# Shaping a nanobody against an archaeal DUF4258 protein

A tryptophan offers a binder both a broad aromatic face and a hydrogen-bond donor, and one sits in a loop at this site. The target is a DUF4258 domain-containing protein from unclassified archaea, possibly a single domain of it, and the binder is a 118-residue nanobody. Every structure and binding outcome here comes from computation, not experiment.

Target sequence: MVVEGHLIKKKMKINDFLDYVKNYDNDSIECTKHTFFRFSDKQINDWMNCEKVKTYIKGNIPLFIGEQNNGCYAVFYQFEQKKAIKIIVDVKPEKIKIVTLYVVDKKSIPKKIK

Starting nanobody: QVKLEESGGGLVQAGGSLRLSCAASGRISSISMMGWFRQTPGKERELVAAIYLYTPVTHYADSVKGRFTISRDNAKSTVYLQMNSLKPEDTAVYYCAALNLSEVKTYWGPGTQVTVSS

Folding the sequences together gives this model.
Amino acid sequence: MVVEGHLIKKKMKINDFLDYVKNYDNDSIECTKHTFFRFSDKQINDWMNCEKVKTYIKGNIPLFIGEQNNGCYAVFYQFEQKKAIKIIVDVKPEKIKIVTLYVVDKKSIPKKIK
Amino acid sequence: QVKLEESGGGLVQAGGSLRLSCAASGRISSISMMGWFRQTPGKERELVAAIYLYTPVTHYADSVKGRFTISRDNAKSTVYLQMNSLKPEDTAVYYCAALNLSEVKTYWGPGTQVTVSS
Repeated sequence: MVVEGHLIKKKMKINDFLDYVKNYDNDSIECTKHTFFRFSDKQINDWMNCEKVKTYIKGNIPLFIGEQNNGCYAVFYQFEQKKAIKIIVDVKPEKIKIVTLYVVDKKSIPKKIK
Repeated sequence: QVKLEESGGGLVQAGGSLRLSCAASGRISSISMMGWFRQTPGKERELVAAIYLYTPVTHYADSVKGRFTISRDNAKSTVYLQMNSLKPEDTAVYYCAALNLSEVKTYWGPGTQVTVSS
């Protein structure tokens, strides 16, 4: 099940997210069967897998983080000049699930959220 | 389209060093990652080192950590692999590669031979 298309209702502070992921050990961040659904090509597997995405999230600073109406967070990273990678994460007290990721236009990143 | 040109391969004695270079040209604004893979006869190609072009994240194979360093030129789409403390088991054809994640496409260079003699 793909969770894209959910409305972003609330902004999350970047430092709160960074502190959260820094405190989780590698086994408490996990992928799902659907994480790479949009990138299930063999070529992506050669470059990127769950372990590499964990390293990417822990070693990178997002452009924007928003809480979706379903309780997941949409995390946007600079990826190319005009593109961002959008990573949907489900944050629980004991673990973080990387639900899915895909490339979007940077113009789709919300600019004004109350 | 992206074209990759490698240089710096060759023959070196164990314990020595080599520096590989890879220059990317063409539509390089769409490239997300660049890196080096290597392949020995009878084995599958493996990722040696990779670098994201828009963030400071790098990846290394466990077998090369501490010995190899990937880097890039800030002003150009050139990626380097500094290979120190070379071992005979590092002997392989090294391929420069570039990933366009948006199109799910990897571009490959022609490869350069690295041979480490004992």

Numbering runs sequentially along each chain, without an antibody scheme. The tryptophan is target W47, and nanobody M33, F37, A50, A97, L99 and T106 gather around it. Nearby, CDR3 reaches target F39 and I44, all three CDRs meet the target's F79–Q81 stretch, and CDR2 lies along the helix carrying target Y56.

All changes are to the nanobody. Each trial is compared with the baseline, the best design so far, which is initially the starting sequence.

## Around target F79 and E80

Trial 1 makes Y54E in CDR2, and predicted affinity is far lower. The tyrosine lies against target F79, E80 and Q81, while the variant cannot be placed reliably. Glutamate gives up the ring and brings a negative charge toward target E80, either of which could be costly.

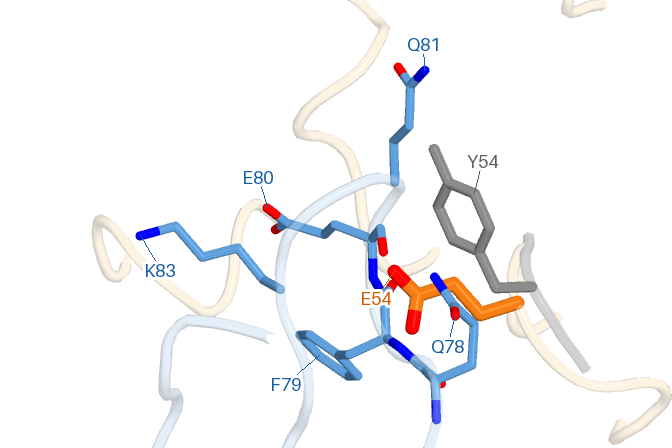
Y54E overlaid on the earlier pose near target F79, E80 and Q81, with the old side chain gray, the new one orange and target residues blue. Here and below, any dashes link polar atoms that lie close in one sampled model; the text follows the consensus of the predictions, so the two can differ.

Trial 2 pairs M33F in CDR1 with S102N in CDR3, and is predicted to weaken binding greatly. In the baseline, M33 rests on target W47 and S102 hydrogen-bonds to target E80. The variant's position is uncertain. A rigid ring may fit less easily than flexible methionine, but the two changes cannot be judged separately.

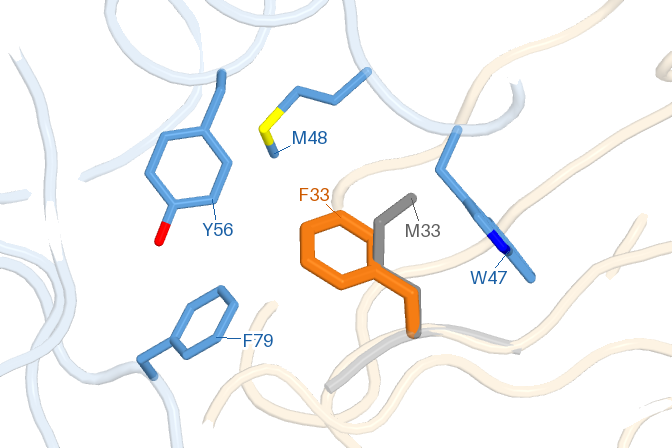
M33F overlaid on the earlier pose, with target W47, M48, Y56 and F79.

In trial 3, S32R in CDR1 is expected to hurt badly. Serine sits against target F79 and hydrogen-bonds to target E80. Arginine might seem a natural partner for that acid, yet no dependable complex emerges. Its size probably outweighs any benefit of its charge.

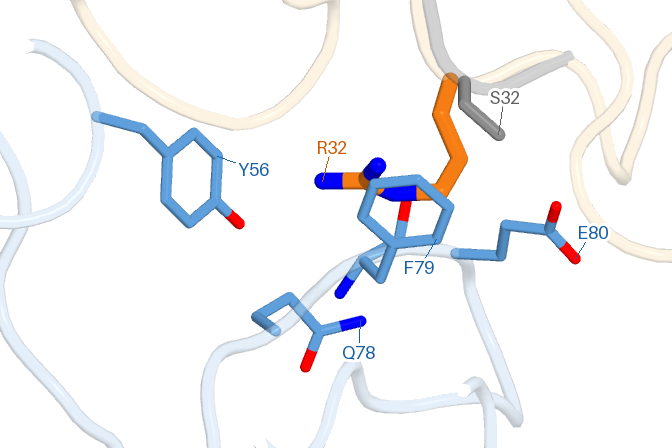
S32R overlaid on the earlier pose beside target Y56, F79 and E80.

Trial 4 combines S32N, Y54G and L99F, one in each CDR, and is far inferior by the score. Nanobody S32 and Y54 both adjoin target F79, while L99 meets target I44 and W47. The variant loses one ring and enlarges two other side chains, and with no trustworthy model the cause remains open.

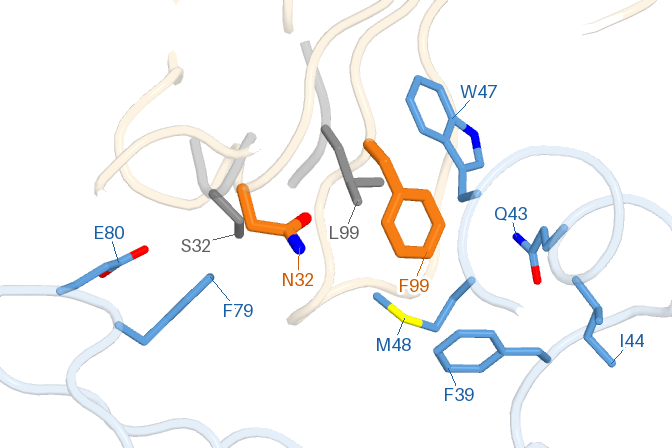
L99F and S32N near target I44, W47, F79 and E80.

## CDR3 and the loop from target R38 to W47

Trial 5 introduces Y52H in CDR2 and V104R in CDR3, and predicted affinity is higher. Histidine keeps the tyrosine's contact with target Y56. Where valine simply leans on target D41 and I44, arginine retains I44, forms a salt bridge with D41 and hydrogen-bonds to the backbone of target R38.

Elsewhere, hydrogen bonds disappear between nanobody S32 and target E80, and between the nanobody's T106 backbone and target Q43. Arginine's long, positive side chain plausibly suits this polar loop, although its contribution is not isolated. Both changes enter the baseline.

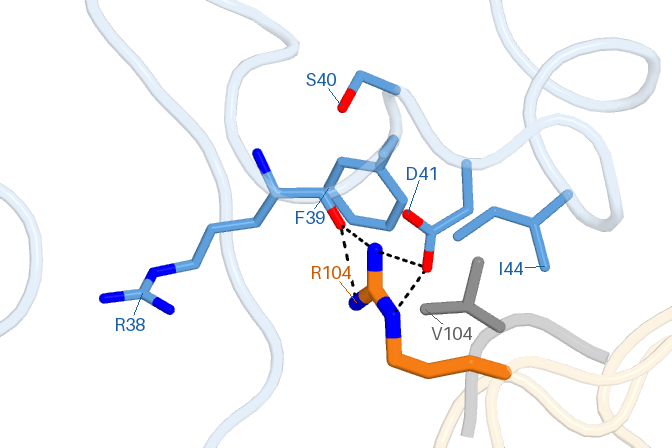
V104R beside target R38, D41 and I44.

Trial 6 makes A50G in CDR2 with L101I and K105S in CDR3, and predicted affinity is much lower. Nanobody A50 contacts target W47, K105 grazes target I44, and L101 sits among target F39, I44, F79 and V103. The variant has no well-defined placement. Losing alanine's methyl group or moving leucine's branch nearer the backbone could each spoil the hydrophobic fit.

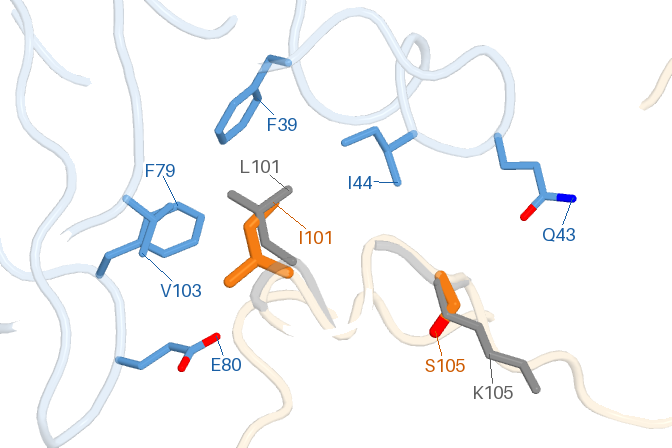
L101I and K105S with target F39, I44, F79 and V103.

## CDR2, the target helix and the edge of W47

P56G, the CDR2 change in trial 7, is predicted to weaken binding sharply. The proline only brushes target G59 and N60, so lost contact hardly explains why the variant cannot be positioned with confidence. Proline restricts the backbone and glycine frees it, which suggests that loop shape matters here.

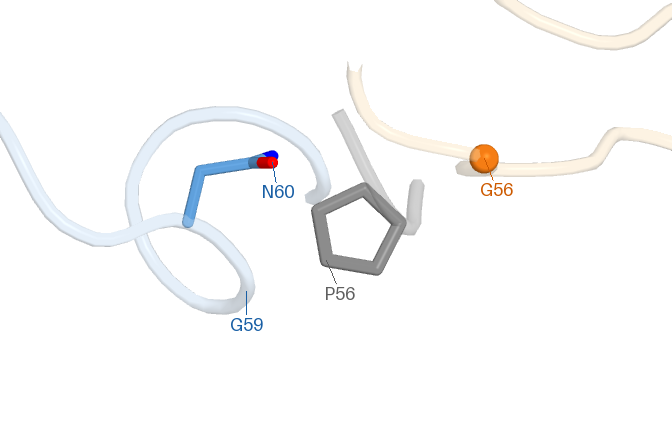
P56G opposite target G59 and N60.

Trial 8 brings together T58F in CDR2 and T106I in CDR3, a pair expected to hurt considerably. Nanobody T58 has only slight contact with target T55. Nanobody T106 lies against target W47 and hydrogen-bonds both to it and to the backbone of target Q43. Isoleucine lacks the hydroxyl for such bonds, a plausible cost, but the variant's model is too uncertain to exclude a problem with the added ring.

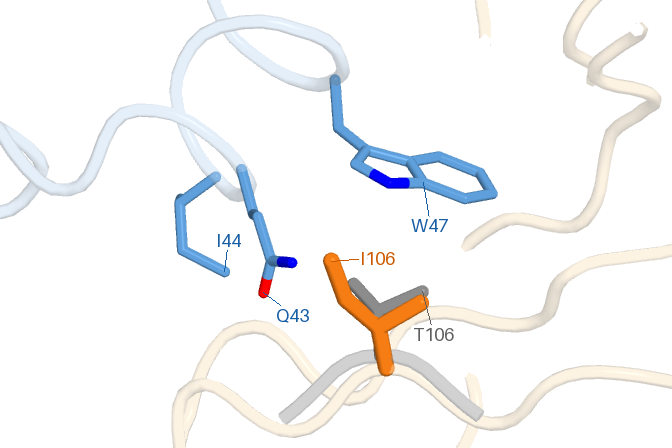
T106I next to target Q43, I44 and W47.

Trial 9 makes T55S in CDR2, and predicted affinity is far higher. Threonine presses against target N60, whereas serine only skims target Y56 and N60. Nanobody V57 also loses its contact with N60. In exchange, nanobody Y54 reaches target Q78, and the backbone of nanobody L101 hydrogen-bonds to target E80.

Removing a methyl group seems to let the nanobody settle more favorably, so less contact at one position can mean a better interface overall. T55S joins the baseline.

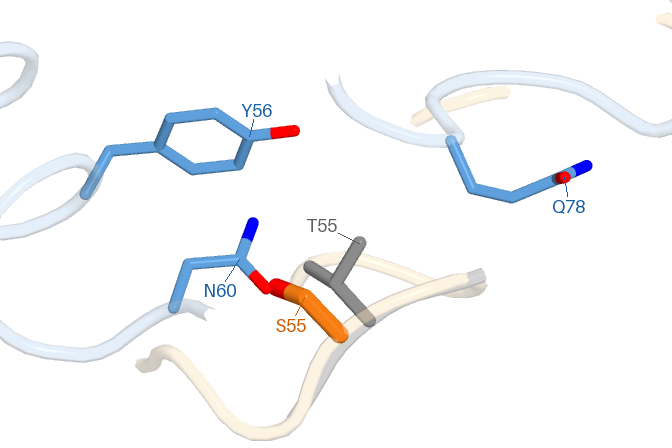
T55S near target Y56, N60 and Q78.

## CDR1 and CDR3 around target E80 and Q81

Trial 10 combines I28T and S29F in CDR1 with L101M in CDR3, and is far inferior by the score. Neither residue at nanobody position 28 makes lasting target contact. Serine 29 nestles against target Q81 with hydrogen bonds, including one between backbones, while phenylalanine hardly reaches it. Methionine preserves leucine's contacts and adds target M48. These differences do not establish the cause, and position 28 could act indirectly through the shape of CDR1.

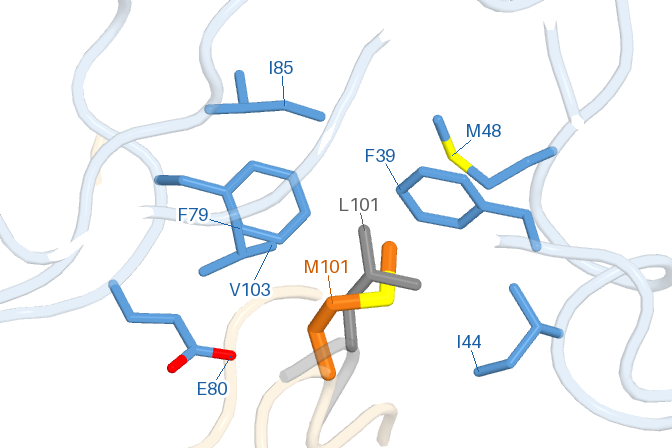
L101M among target F39, I44, M48, F79 and V103.

Trial 11 tests I31T in CDR1 with A98V and L99F in CDR3, and is predicted to weaken binding severely. Nanobody I31 and A98 have marginal contact with target E80 and W47 respectively, while L99 rests on target I44 and W47. No reliable arrangement is found. L99F also appears in trial 4, hinting that a ring fits poorly here, though both trials include other changes.

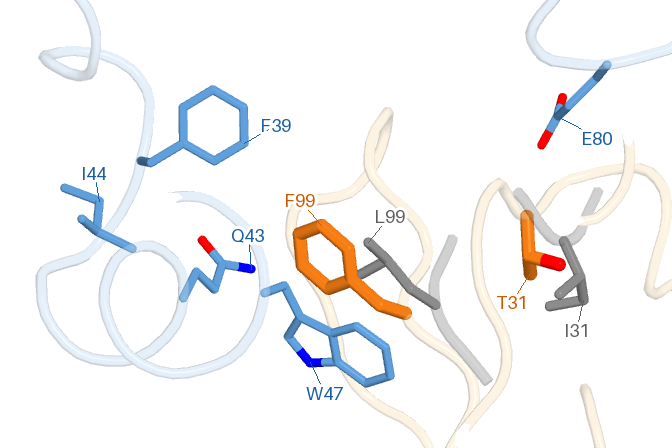
L99F and I31T with target I44, W47 and E80.

With S29N in CDR1 and S102T in CDR3, trial 12 leaves predicted affinity about the same. Asparagine still touches and hydrogen-bonds to target Q81, though the backbone-to-backbone bond is lost. Threonine keeps serine's bond to target E80 and adds contact with target K83. Conserving polar character may explain the tolerance. Neither change is carried forward.

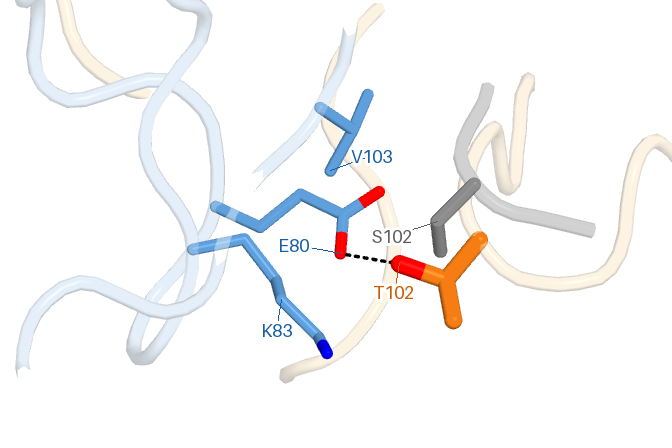
S102T beside target E80, K83 and V103.

Trial 13 substitutes S32L in CDR1 and T106L in CDR3, and is expected to hurt greatly. In the baseline, S32 abuts target F79 and E80, and T106 contacts and hydrogen-bonds to target W47. The variant's placement is unresolved. Both changes trade a small hydroxyl-bearing side chain for a larger hydrocarbon, and either could be responsible.

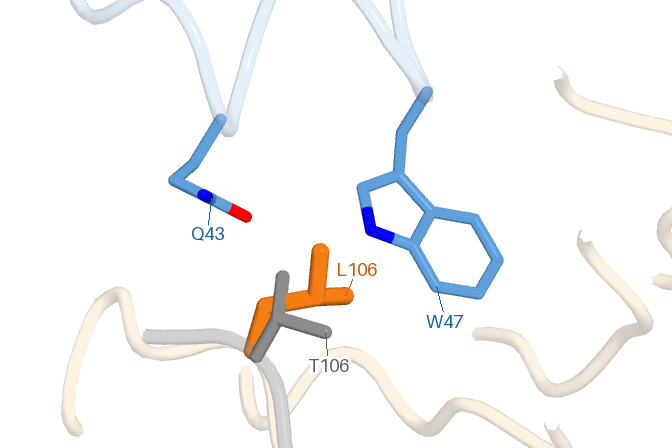
T106L overlaid on the earlier pose by target Q43 and W47.

For trial 14, P56I in CDR2 with S102K in CDR3, predicted affinity is much lower. The variant gives up both the proline near target G59 and N60 and the serine bonded to target E80, and yields no credible complex. Lysine could complement the acid but may be too long. Trial 7 suggests that losing the proline might be enough.

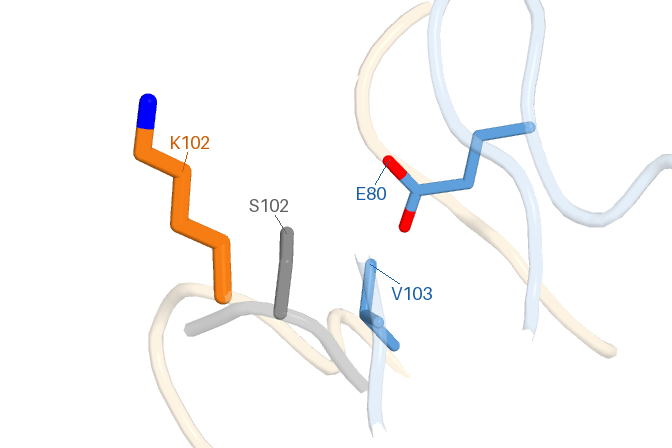
S102K near target E80 and V103.

Trial 15 combines S29F in CDR1 with N100S and L101M in CDR3, and is predicted to strengthen binding. Phenylalanine lies against target Q81, without serine's hydrogen bonds. Nanobody position 100 stays only lightly in touch with target E80. Methionine, flexible and hydrophobic, keeps leucine's contacts with target F39, I44, F79 and V103, along with the backbone bond to E80.

Trial 10 shares S29F and L101M and starts from the same baseline. The contrast suggests that I28T hurts, N100S helps, or both, though the contacts do not say which. All three changes from trial 15 enter the baseline.

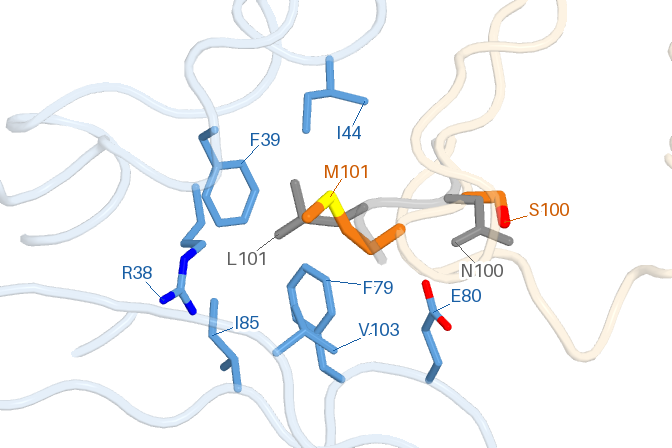
L101M and N100S with target F39, I44, F79, E80 and V103.

## The rim, from target R38 to Q81

Trial 16 pairs A50S in CDR2 with R104Y in CDR3, and is far inferior by the score. Serine keeps alanine's contact with target W47, but places a polar group by the ring. Tyrosine loses arginine's hydrogen bond to the target R38 backbone and only grazes target R38 and Q43.

Nanobody H59 also loses contact with target T55, L99 parts from target I44, and T106 loses its bond to the target Q43 backbone. The interface appears to loosen broadly, and neither change can be singled out.

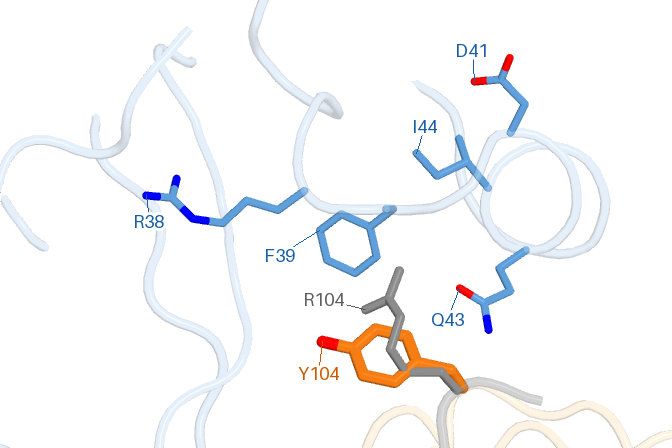
R104Y beside target R38, D41 and Q43.

Trial 17 makes S55R in CDR2, and predicted affinity is far lower. Serine sits lightly against target Y56 and N60, while the arginine variant has no dependable placement. Serine outperforms both threonine and arginine here, which suggests there is little room.

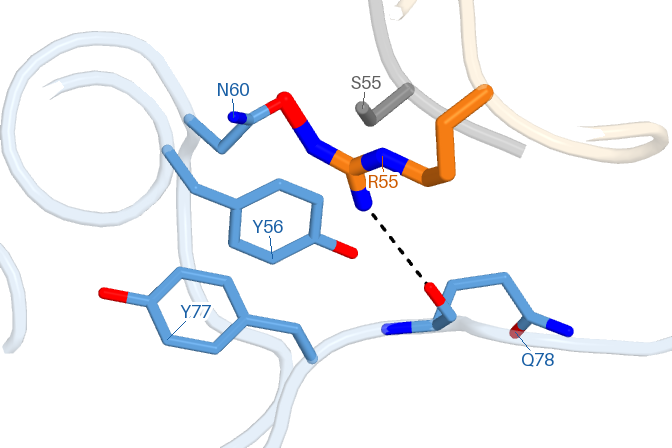
S55R near target Y56, N60, Y77 and Q78.

K105I in CDR3, tested in trial 18, is expected to hurt. Lysine brushes target Q43 and I44, and isoleucine only Q43. The nanobody's T106 backbone gains a hydrogen bond to Q43, but nanobody L99 loses contact with I44. The branched side chain may shift the loop at the expense of hydrophobic packing.

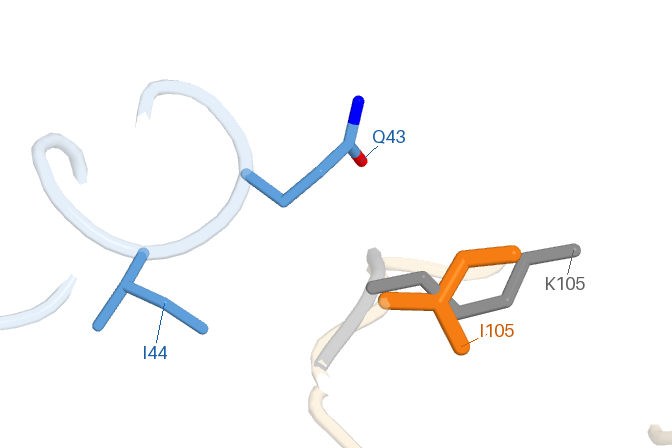
K105I next to target Q43 and I44.

In trial 19, S32N in CDR1 is predicted to weaken binding. Asparagine meets target F79 and E80, as serine does. Hydrogen bonds even appear between nanobody Y54 and the target Q81 backbone, and between the nanobody's T106 backbone and target Q43. The contacts do not explain the decline, although a preference for a small side chain fits every replacement tried here.

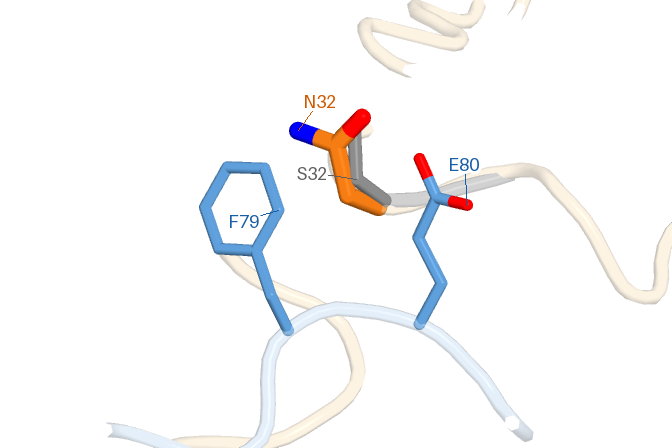
S32N against target F79 and E80.

## The complete interface

The best design comes from trial 15 and carries S29F, Y52H, T55S, N100S, L101M and V104R. Its interface is modelled with confidence, and its predicted affinity is far higher than that of the starting nanobody.

Final nanobody: QVKLEESGGGLVQAGGSLRLSCAASGRIFSISMMGWFRQTPGKERELVAAIHLYSPVTHYADSVKGRFTISRDNAKSTVYLQMNSLKPEDTAVYYCAALSMSERKTYWGPGTQVTVSS

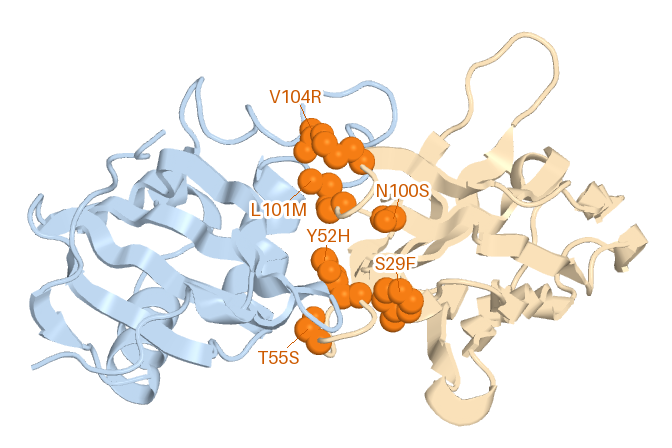
The whole final complex, with the target pale blue, the nanobody pale orange and side chains that differ from the start as orange spheres.

## What this target wants

The predictions favor a hydrophobic center, with nanobody M33, F37, A50, A97 and L99 around target W47, and hydroxyl-bearing T106 hydrogen-bonding at its edge. Leucine or methionine at nanobody position 101 suits the patch formed by target F39, I44, F79 and V103.

Along target Q78 to Q81, they favor an aromatic residue at nanobody position 54, serine at 32, and serine or threonine at 102 to bond with target E80. Facing the target helix, nanobody H52, V57 and H59 supply contact, while CDR2 does best with a small serine at 55 and proline at 56. Arginine at nanobody position 104 appears to suit the target's R38–D41 loop, though it is never tested alone.

The clearest changes to avoid in the nanobody are larger side chains at 32 and 55, glutamate at 54, glycine at 56 and isoleucine at 105. Phenylalanine at 99 and purely hydrophobic residues at 106 are also suspect, but only on the evidence of combined changes. Overall, the predictions favor keeping the hydrophobic contacts intact and leaving the neighboring loops room to settle.